An antibody Fv against a DUF5071 protein from Lysinibacillus telephonicus

The binder covered a patch of helices and loops on this DUF5071 domain-containing protein, where exposed hydrophobic side chains lay between charged ones. Nothing was measured: the structures and outcomes all came from prediction.

Target: MKYILRKQFEEKHMIEAEKILNHLTLTSDNAEPHLLQLFQLLKDGKISLTNQIAEVMLRFPTEITPFLFDVFGNLEESVDLKAACLQLLVPNVPFFVKIALEDELQRIANNPTEEEKGINLDKKAHEVLNGFI

Starting binder: VH: DVQLQESGPSLVKPSQTLSLTCSVTGDSMRGALWSWIRKFPGNRLEYMGYVRRNGRTFYNPSLKSRISITRDTSKNQYYLDLNSVTTEDTATYYCANDYKIYWGQGTLVTVSA VL: DIVLTQSPATLSVTPGNSVSLSCRASQSVNRNLHWYQQKSHESPRLLIKYAETRASGIPSRFRGRGRGTRFRLSINSVETEDFGMYFCQQVSSRLTTFGGGTKLEIK

Folding the sequences together gives this model.
């Protein structure tokens, strides 16, 4: 029962995410409200950050920067979301976004929480920082 | 909405220091690359450099050690000091936010005896 | 330094016609190129960010294209309010640079 309800819940939110992604793919106008909806689904854990979602988000690097600050600056944020952002978003954002995120990534690299250290997020942050020019 | 406003003298004598202030409203300086850009007569634009919230800077090598960019996060302000100016430093000076891609209104500074 | 060369230097057009402005980079900047409009005594107005994305509030007649070293800004059916200076900016490196500009003027 729990698995069946969880599967239906995940499918509902994936359908919602697909509608948002289709709008963002077809137009760049009024992207911010749709991006905010997508950010909330990600932060609430209702959807996972996939390669497909990341590719769409990277078309809006200015608009996703506050989301990245929220994710990395929140000690209670899901470490799985932080890891996905480090893998899929941060290496592919423009130079000025990378530099703007540097302080938050330094915190994770040098002063990780126990949860962050438990998934080696400090090592991942070091690897990402070493790739900055 | 976010606004950037330059302020400072419009006339500076040669050999003096040009000092400008950028006031930021409607946004915080968190995570920003706050920059100065100038436009010379003849429409040539020159990126001067930036300061980050943590105080780290980058300066255009063409300005060498004449330039200093600083900030005061409690006031939401950042500053330009350009030492030892000449008439060739006459330009319209803009503050700008690189990651949000905003420009201030600009202030013309004339360097003249 | 990454040099941006804009052409033509001046472009004369009758309102209602369409134009295309060019920006060429001395090395690849990927999609890290912005387009601005600047009218006399005004601050630069962001038109296109990251090569192809229109900034908020920019009419659909403005369209950016390009990647790497070759970029174009198209203006379909030029309106009288569109006359002024247009310049490109690369943001691929710490020292960002600007093109020399294209003046769009009435024919």

Numbering is sequential along each chain, and binder residues are marked VH or VL. Initially, VH Leu33, VH Tyr99 and VL Tyr50 surrounded target Phe96, VL Arg94 rested on target Phe95, and VH Arg52 and Arg56 formed salt bridges with target Glu102. Each variant was built on the best design so far, called the template.

With VH D98L and VL R31Y applied, predicted binding was reduced. In CDR-H3, VH Leu98 pressed against target Phe96, which the aspartate had only grazed. In CDR-L1, neither arginine nor tyrosine held a steady contact. The contacts did not explain the loss.

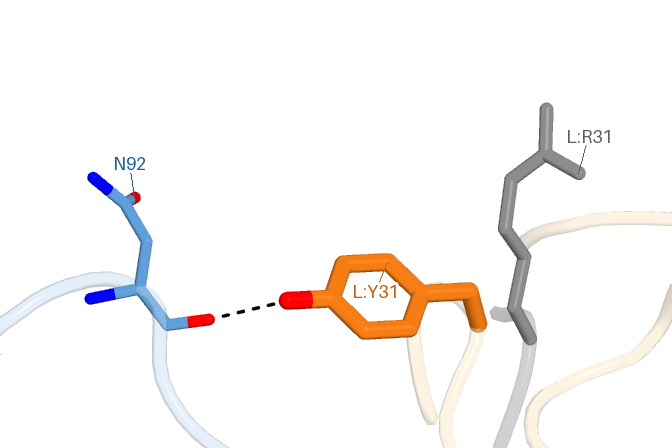
VL R31Y near target Asn92, with the old side chain gray, the new one orange and the target blue. These views use one predicted model apiece and draw its polar contacts as dashes; some don't hold up in repeat predictions, and the text doesn't count them.

Benchmarked against the template, VH K100R with VL S92N ranked about equally for predicted binding. VH Arg100 brushed target Pro66, where lysine had lacked a steady partner, while VL Asn92 in CDR-L3 lost the serine's faint touch on target Phe95. Both conservative mutations altered only marginal contacts.

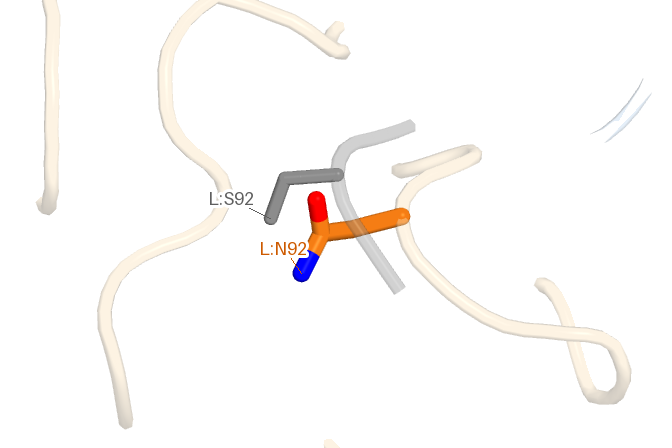
VL S92N, with no target residue close enough to be drawn.

VL S93V with VL R94M was predicted to be roughly affinity-neutral. VL Val93 lost a weak contact with target Phe95, while VL Met94 kept the arginine's hold on that ring and added target Ile133. The pose shifted and VH gained hydrophobic contacts, without a clear net benefit.

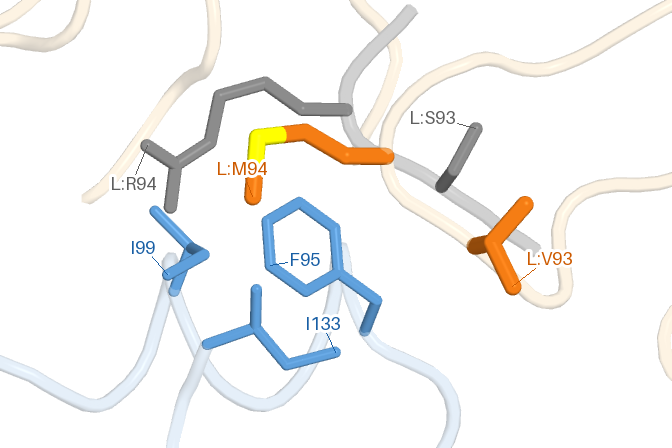
VL S93V and R94M beside target Phe95, Ile99 and Ile133.

The sequence containing VH Y99E and VL R94P was predicted to bind far more tightly and became the template. VH Glu99 lay against target Phe96, as tyrosine had, and VL Pro94 met target Phe95 and Ile133. Hydrogen bonds appeared from VL Asn32 to the target's Val93 backbone and from the VL Ser92 backbone to target Lys98. Methionine had also reached Ile133, so that contact alone seemed insufficient. Proline may have stiffened CDR-L3 usefully, but its share could not be separated from the glutamate's.

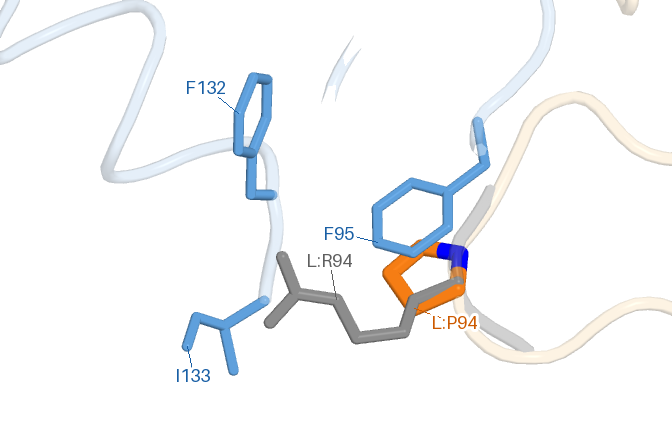
VL R94P near target Phe95, Phe132 and Ile133, with the old binder laid onto the new pose.

VH L33W with VL N32Q was expected to be very detrimental to binding, and the model could not place the binder reliably. VH Leu33 in CDR-H1 had nestled among target Phe95, Phe96 and Ile99, while VL Asn32 had hydrogen-bonded to the target backbone at Asn92 and Val93. Either larger replacement might have overfilled a close-fitting site.

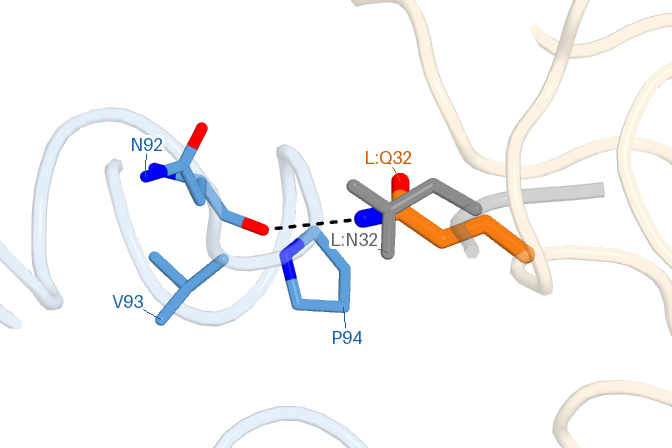
VL N32Q beside target Asn92, Val93 and Pro94.

After VL N30Y and VL Y50S, the binder was predicted to bind more loosely. VL Tyr30 kept the contact with target Asn92, reached target Leu58 and hydrogen-bonded to target Glu55. However, VL Ser50 in CDR-L2 only skimmed the surface where tyrosine had covered target Pro61 and Pro94, and the hydrogen bonds to target Val93 and Lys98 disappeared. Aromatic rings stack well on proline, so losing this one plausibly outweighed the gains.

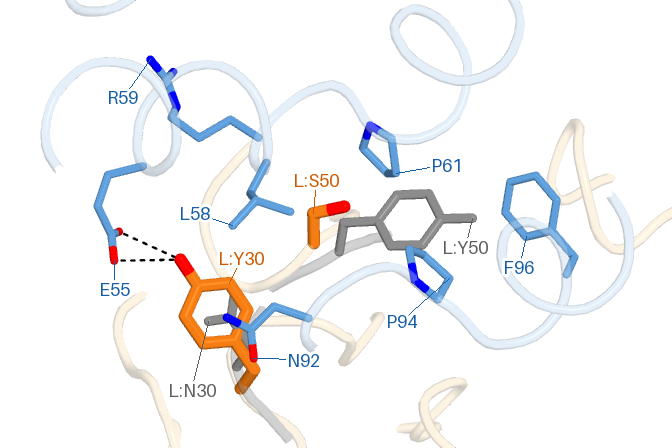
VL N30Y and Y50S among target Glu55, Leu58, Arg59, Pro61, Asn92, Pro94 and Phe96.

With VH R52H and VL N32R applied, computed binding was much reduced, and no trustworthy pose emerged. VH Arg52 in CDR-H2 had lain along target Ile99, hydrogen-bonded to its backbone and paired with target Glu102. A shorter, mostly neutral histidine could hardly do all that. Arginine may also have been too long to replace the backbone bonds of VL Asn32.

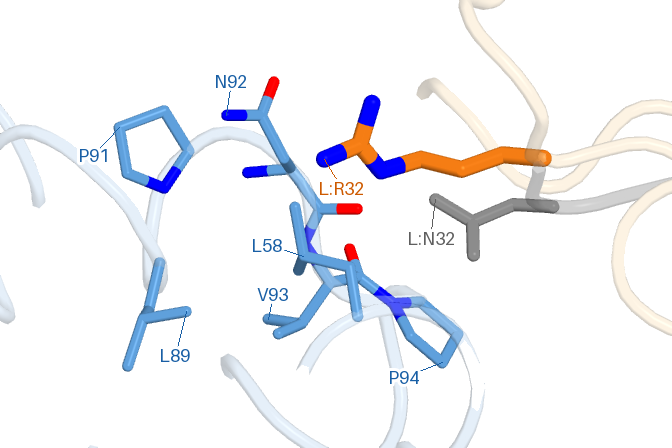
VL N32R laid onto the earlier pose, near target Leu58 and Pro91 to Pro94.

Against the template, VH E99K with VL Y50W ranked far lower for predicted binding. VH Lys99 still touched target Phe96, and VL Trp50 added that ring to the tyrosine's proline contacts. Yet VH Leu33 lost target Phe95, VH Arg56 lost a salt bridge to target Asp103, and VL Asn32 lost its bond to target Val93. The reversed charge or the bulkier ring may have unsettled the wider fit.

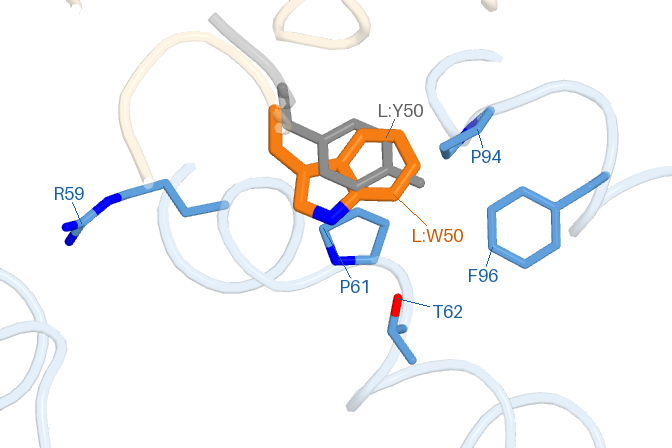
VL Y50W beside target Arg59, Pro61, Thr62, Pro94 and Phe96.

VH R56Q with VL S92F was modelled as affinity-enhancing and became the template. VH Gln56 gave up salt bridges to target Glu102 and Asp103, retaining only a light touch on Glu102. VL Phe92 lay against target Asn92, and the bonds to target Lys98 and Val93 were lost. Exposed salt bridges often contribute little, so the new aromatic contact may have more than compensated.

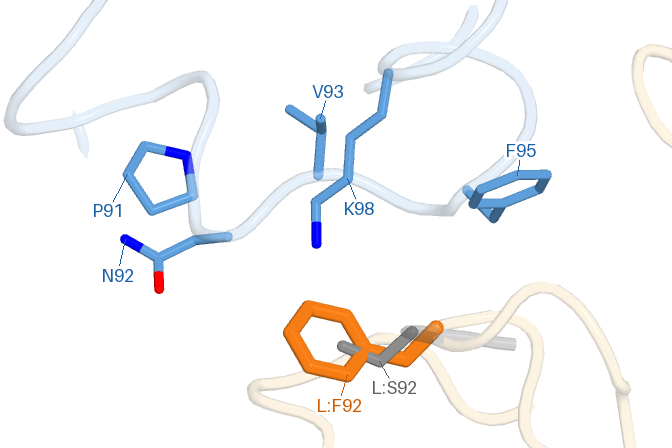
VL S92F near target Pro91, Asn92, Val93, Phe95 and Lys98.

The sequence containing VH E99L and VL F92M was expected to bind more loosely. VH Glu99 had contacted target Thr62 and Phe96, bonding to the threonine through its own backbone. Leucine instead met target Thr65, Val97 and Ala100 in a shifted pose. VL Met92 left target Asn92 and merely grazed Phe95, while VL Arg31 lost target Glu55 and Leu58. New VH contacts apparently did not repay the loosened CDR-L1.

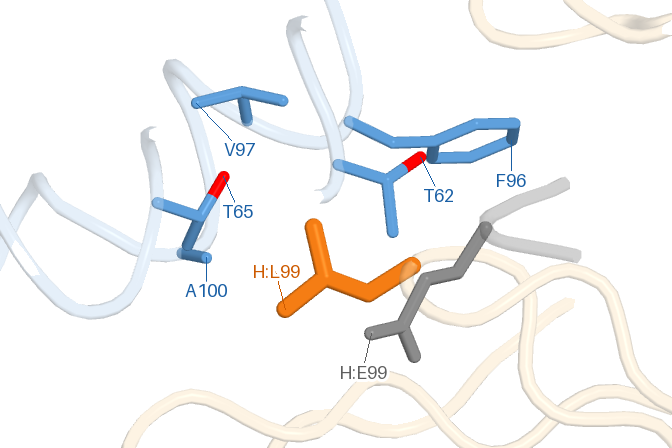
VH E99L among target Thr62, Thr65, Phe96, Val97 and Ala100.

VH Y50E with VL S93G was predicted to be detrimental to binding. VH Tyr50 in CDR-H2 had leaned on target Phe95, which glutamate scarcely reached. VL Gly93 kept the serine's faint contact with that ring, and VL Arg31 lost target Leu58. A charge probably suited this hydrophobic spot poorly, although glycine could also have loosened CDR-L3.

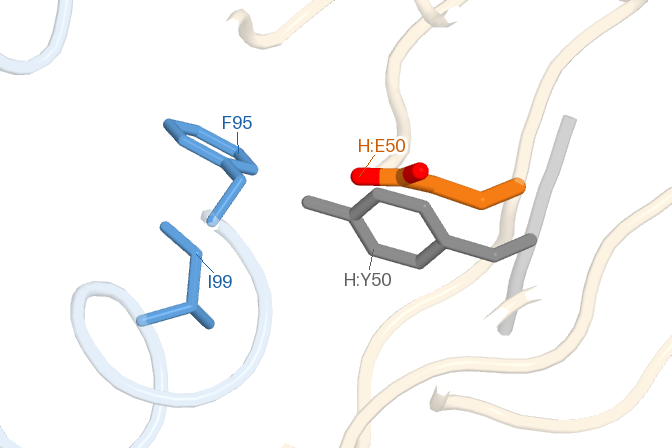
VH Y50E beside target Phe95 and Ile99.

After VH K100F and VL R31Y, the binder was predicted to bind more tightly, and this variant became the template. VH Phe100 engaged target Phe95 and Phe96, where lysine had made no steady contact. VL Arg31 had paired with target Glu55 but sat close to the like-charged target Arg59. Tyrosine hydrogen-bonded to Glu55 and kept the contacts with Leu58 and Arg59, presumably without the repulsion. VH Glu99 and VL Thr53 also gained hydrogen bonds, to target Thr62 and Ser28 respectively. R31Y had found no steady partner in the first variant, suggesting that its role depended on the surrounding interface.

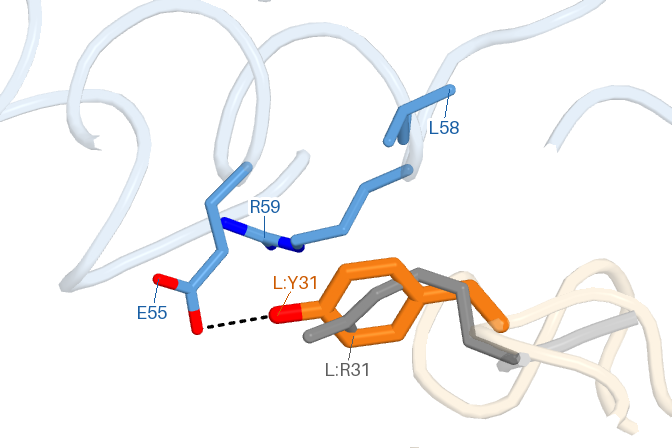
VL R31Y beside target Glu55, Leu58 and Arg59.

With VH L33F and VL F92N applied, modelled binding was roughly maintained. VH Phe33 extended the leucine's contact with target Phe96 to Phe95 and Ile99, but VH Phe100 lost both target rings. VL Asn92 gave up the contact with target Asn92 and a backbone hydrogen bond to target Phe95. Gains and losses seemed to cancel.

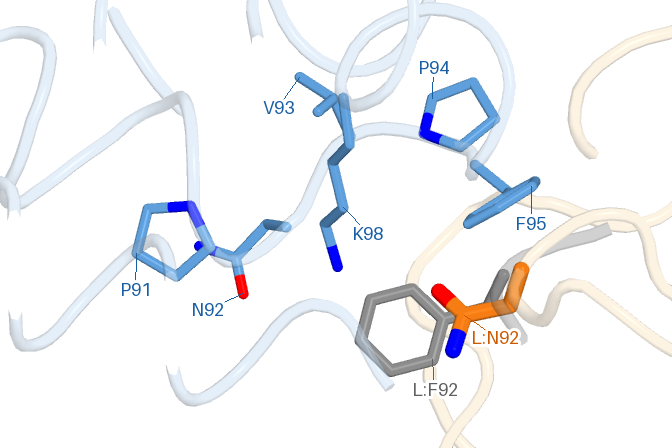
VL F92N near target Pro91 to Phe95 and Lys98.

Compared with the template, VH D98A with VL F92L ranked about equally for predicted binding. VH Ala98 grazed target Phe96 as aspartate had, and VL Leu92 preserved the phenylalanine's contact with target Asn92 and backbone bond to Phe95. VL Thr53 lost its bond to target Ser28 at little apparent cost.

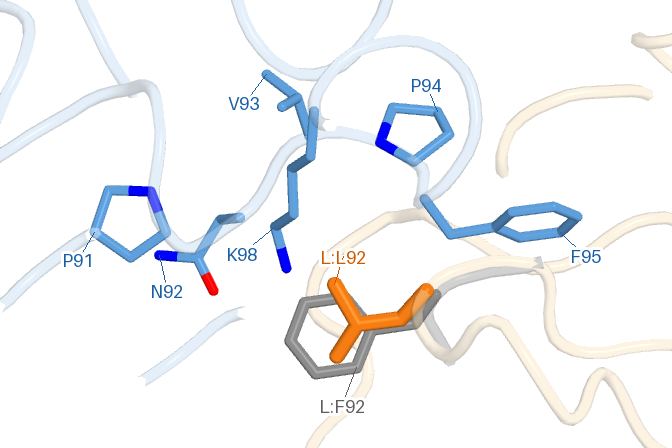
VL F92L near target Pro91 to Phe95 and Lys98.

The best design carried VH R56Q, Y99E and K100F with VL R31Y, S92F and R94P. Its interface was confidently modelled, and its predicted binding far exceeded that of the starting binder.

Final binder: VH: DVQLQESGPSLVKPSQTLSLTCSVTGDSMRGALWSWIRKFPGNRLEYMGYVRRNGQTFYNPSLKSRISITRDTSKNQYYLDLNSVTTEDTATYYCANDEFIYWGQGTLVTVSA VL: DIVLTQSPATLSVTPGNSVSLSCRASQSVNYNLHWYQQKSHESPRLLIKYAETRASGIPSRFRGRGRGTRFRLSINSVETEDFGMYFCQQVFSPLTTFGGGTKLEIK

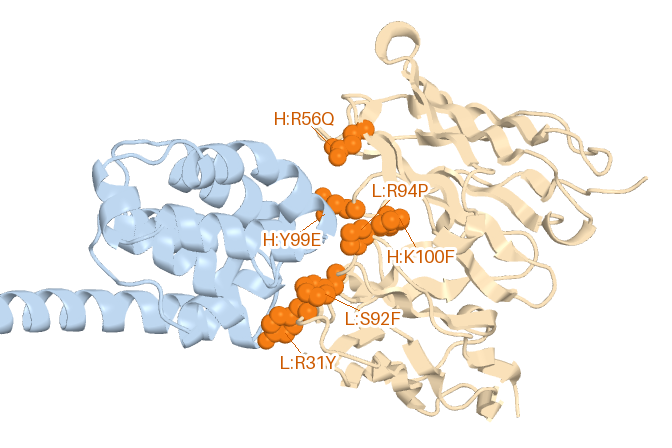
The final complex, with the target pale blue, the binder pale orange and side chains that differ from the start as orange spheres.

Because mutations came in pairs, individual preferences remained inferences. The predictions favored enclosing target Phe95 and Phe96 with nonpolar surfaces, here from VH Leu33, Tyr50 and Phe100 and VL Val91 and Pro94. They favored tyrosine at VL 50 over the target's prolines and at VL 31 beside target Glu55 and Arg59. The polar anchors were a short asparagine at VL 32 for the target backbone, glutamate at VH 99 for target Thr62, and arginine at VH 52 for target Glu102. VL 92 accepted phenylalanine or leucine, and the salt bridges of VH 56 appeared dispensable.

The predictions argued against longer side chains at VL 32, serine or tryptophan at VL 50, tryptophan at VH 33, glutamate at VH 50, histidine at VH 52, and lysine or leucine at VH 99. Overall, they favored close hydrophobic cover of the target's paired phenylalanines that left the neighboring polar anchors in place.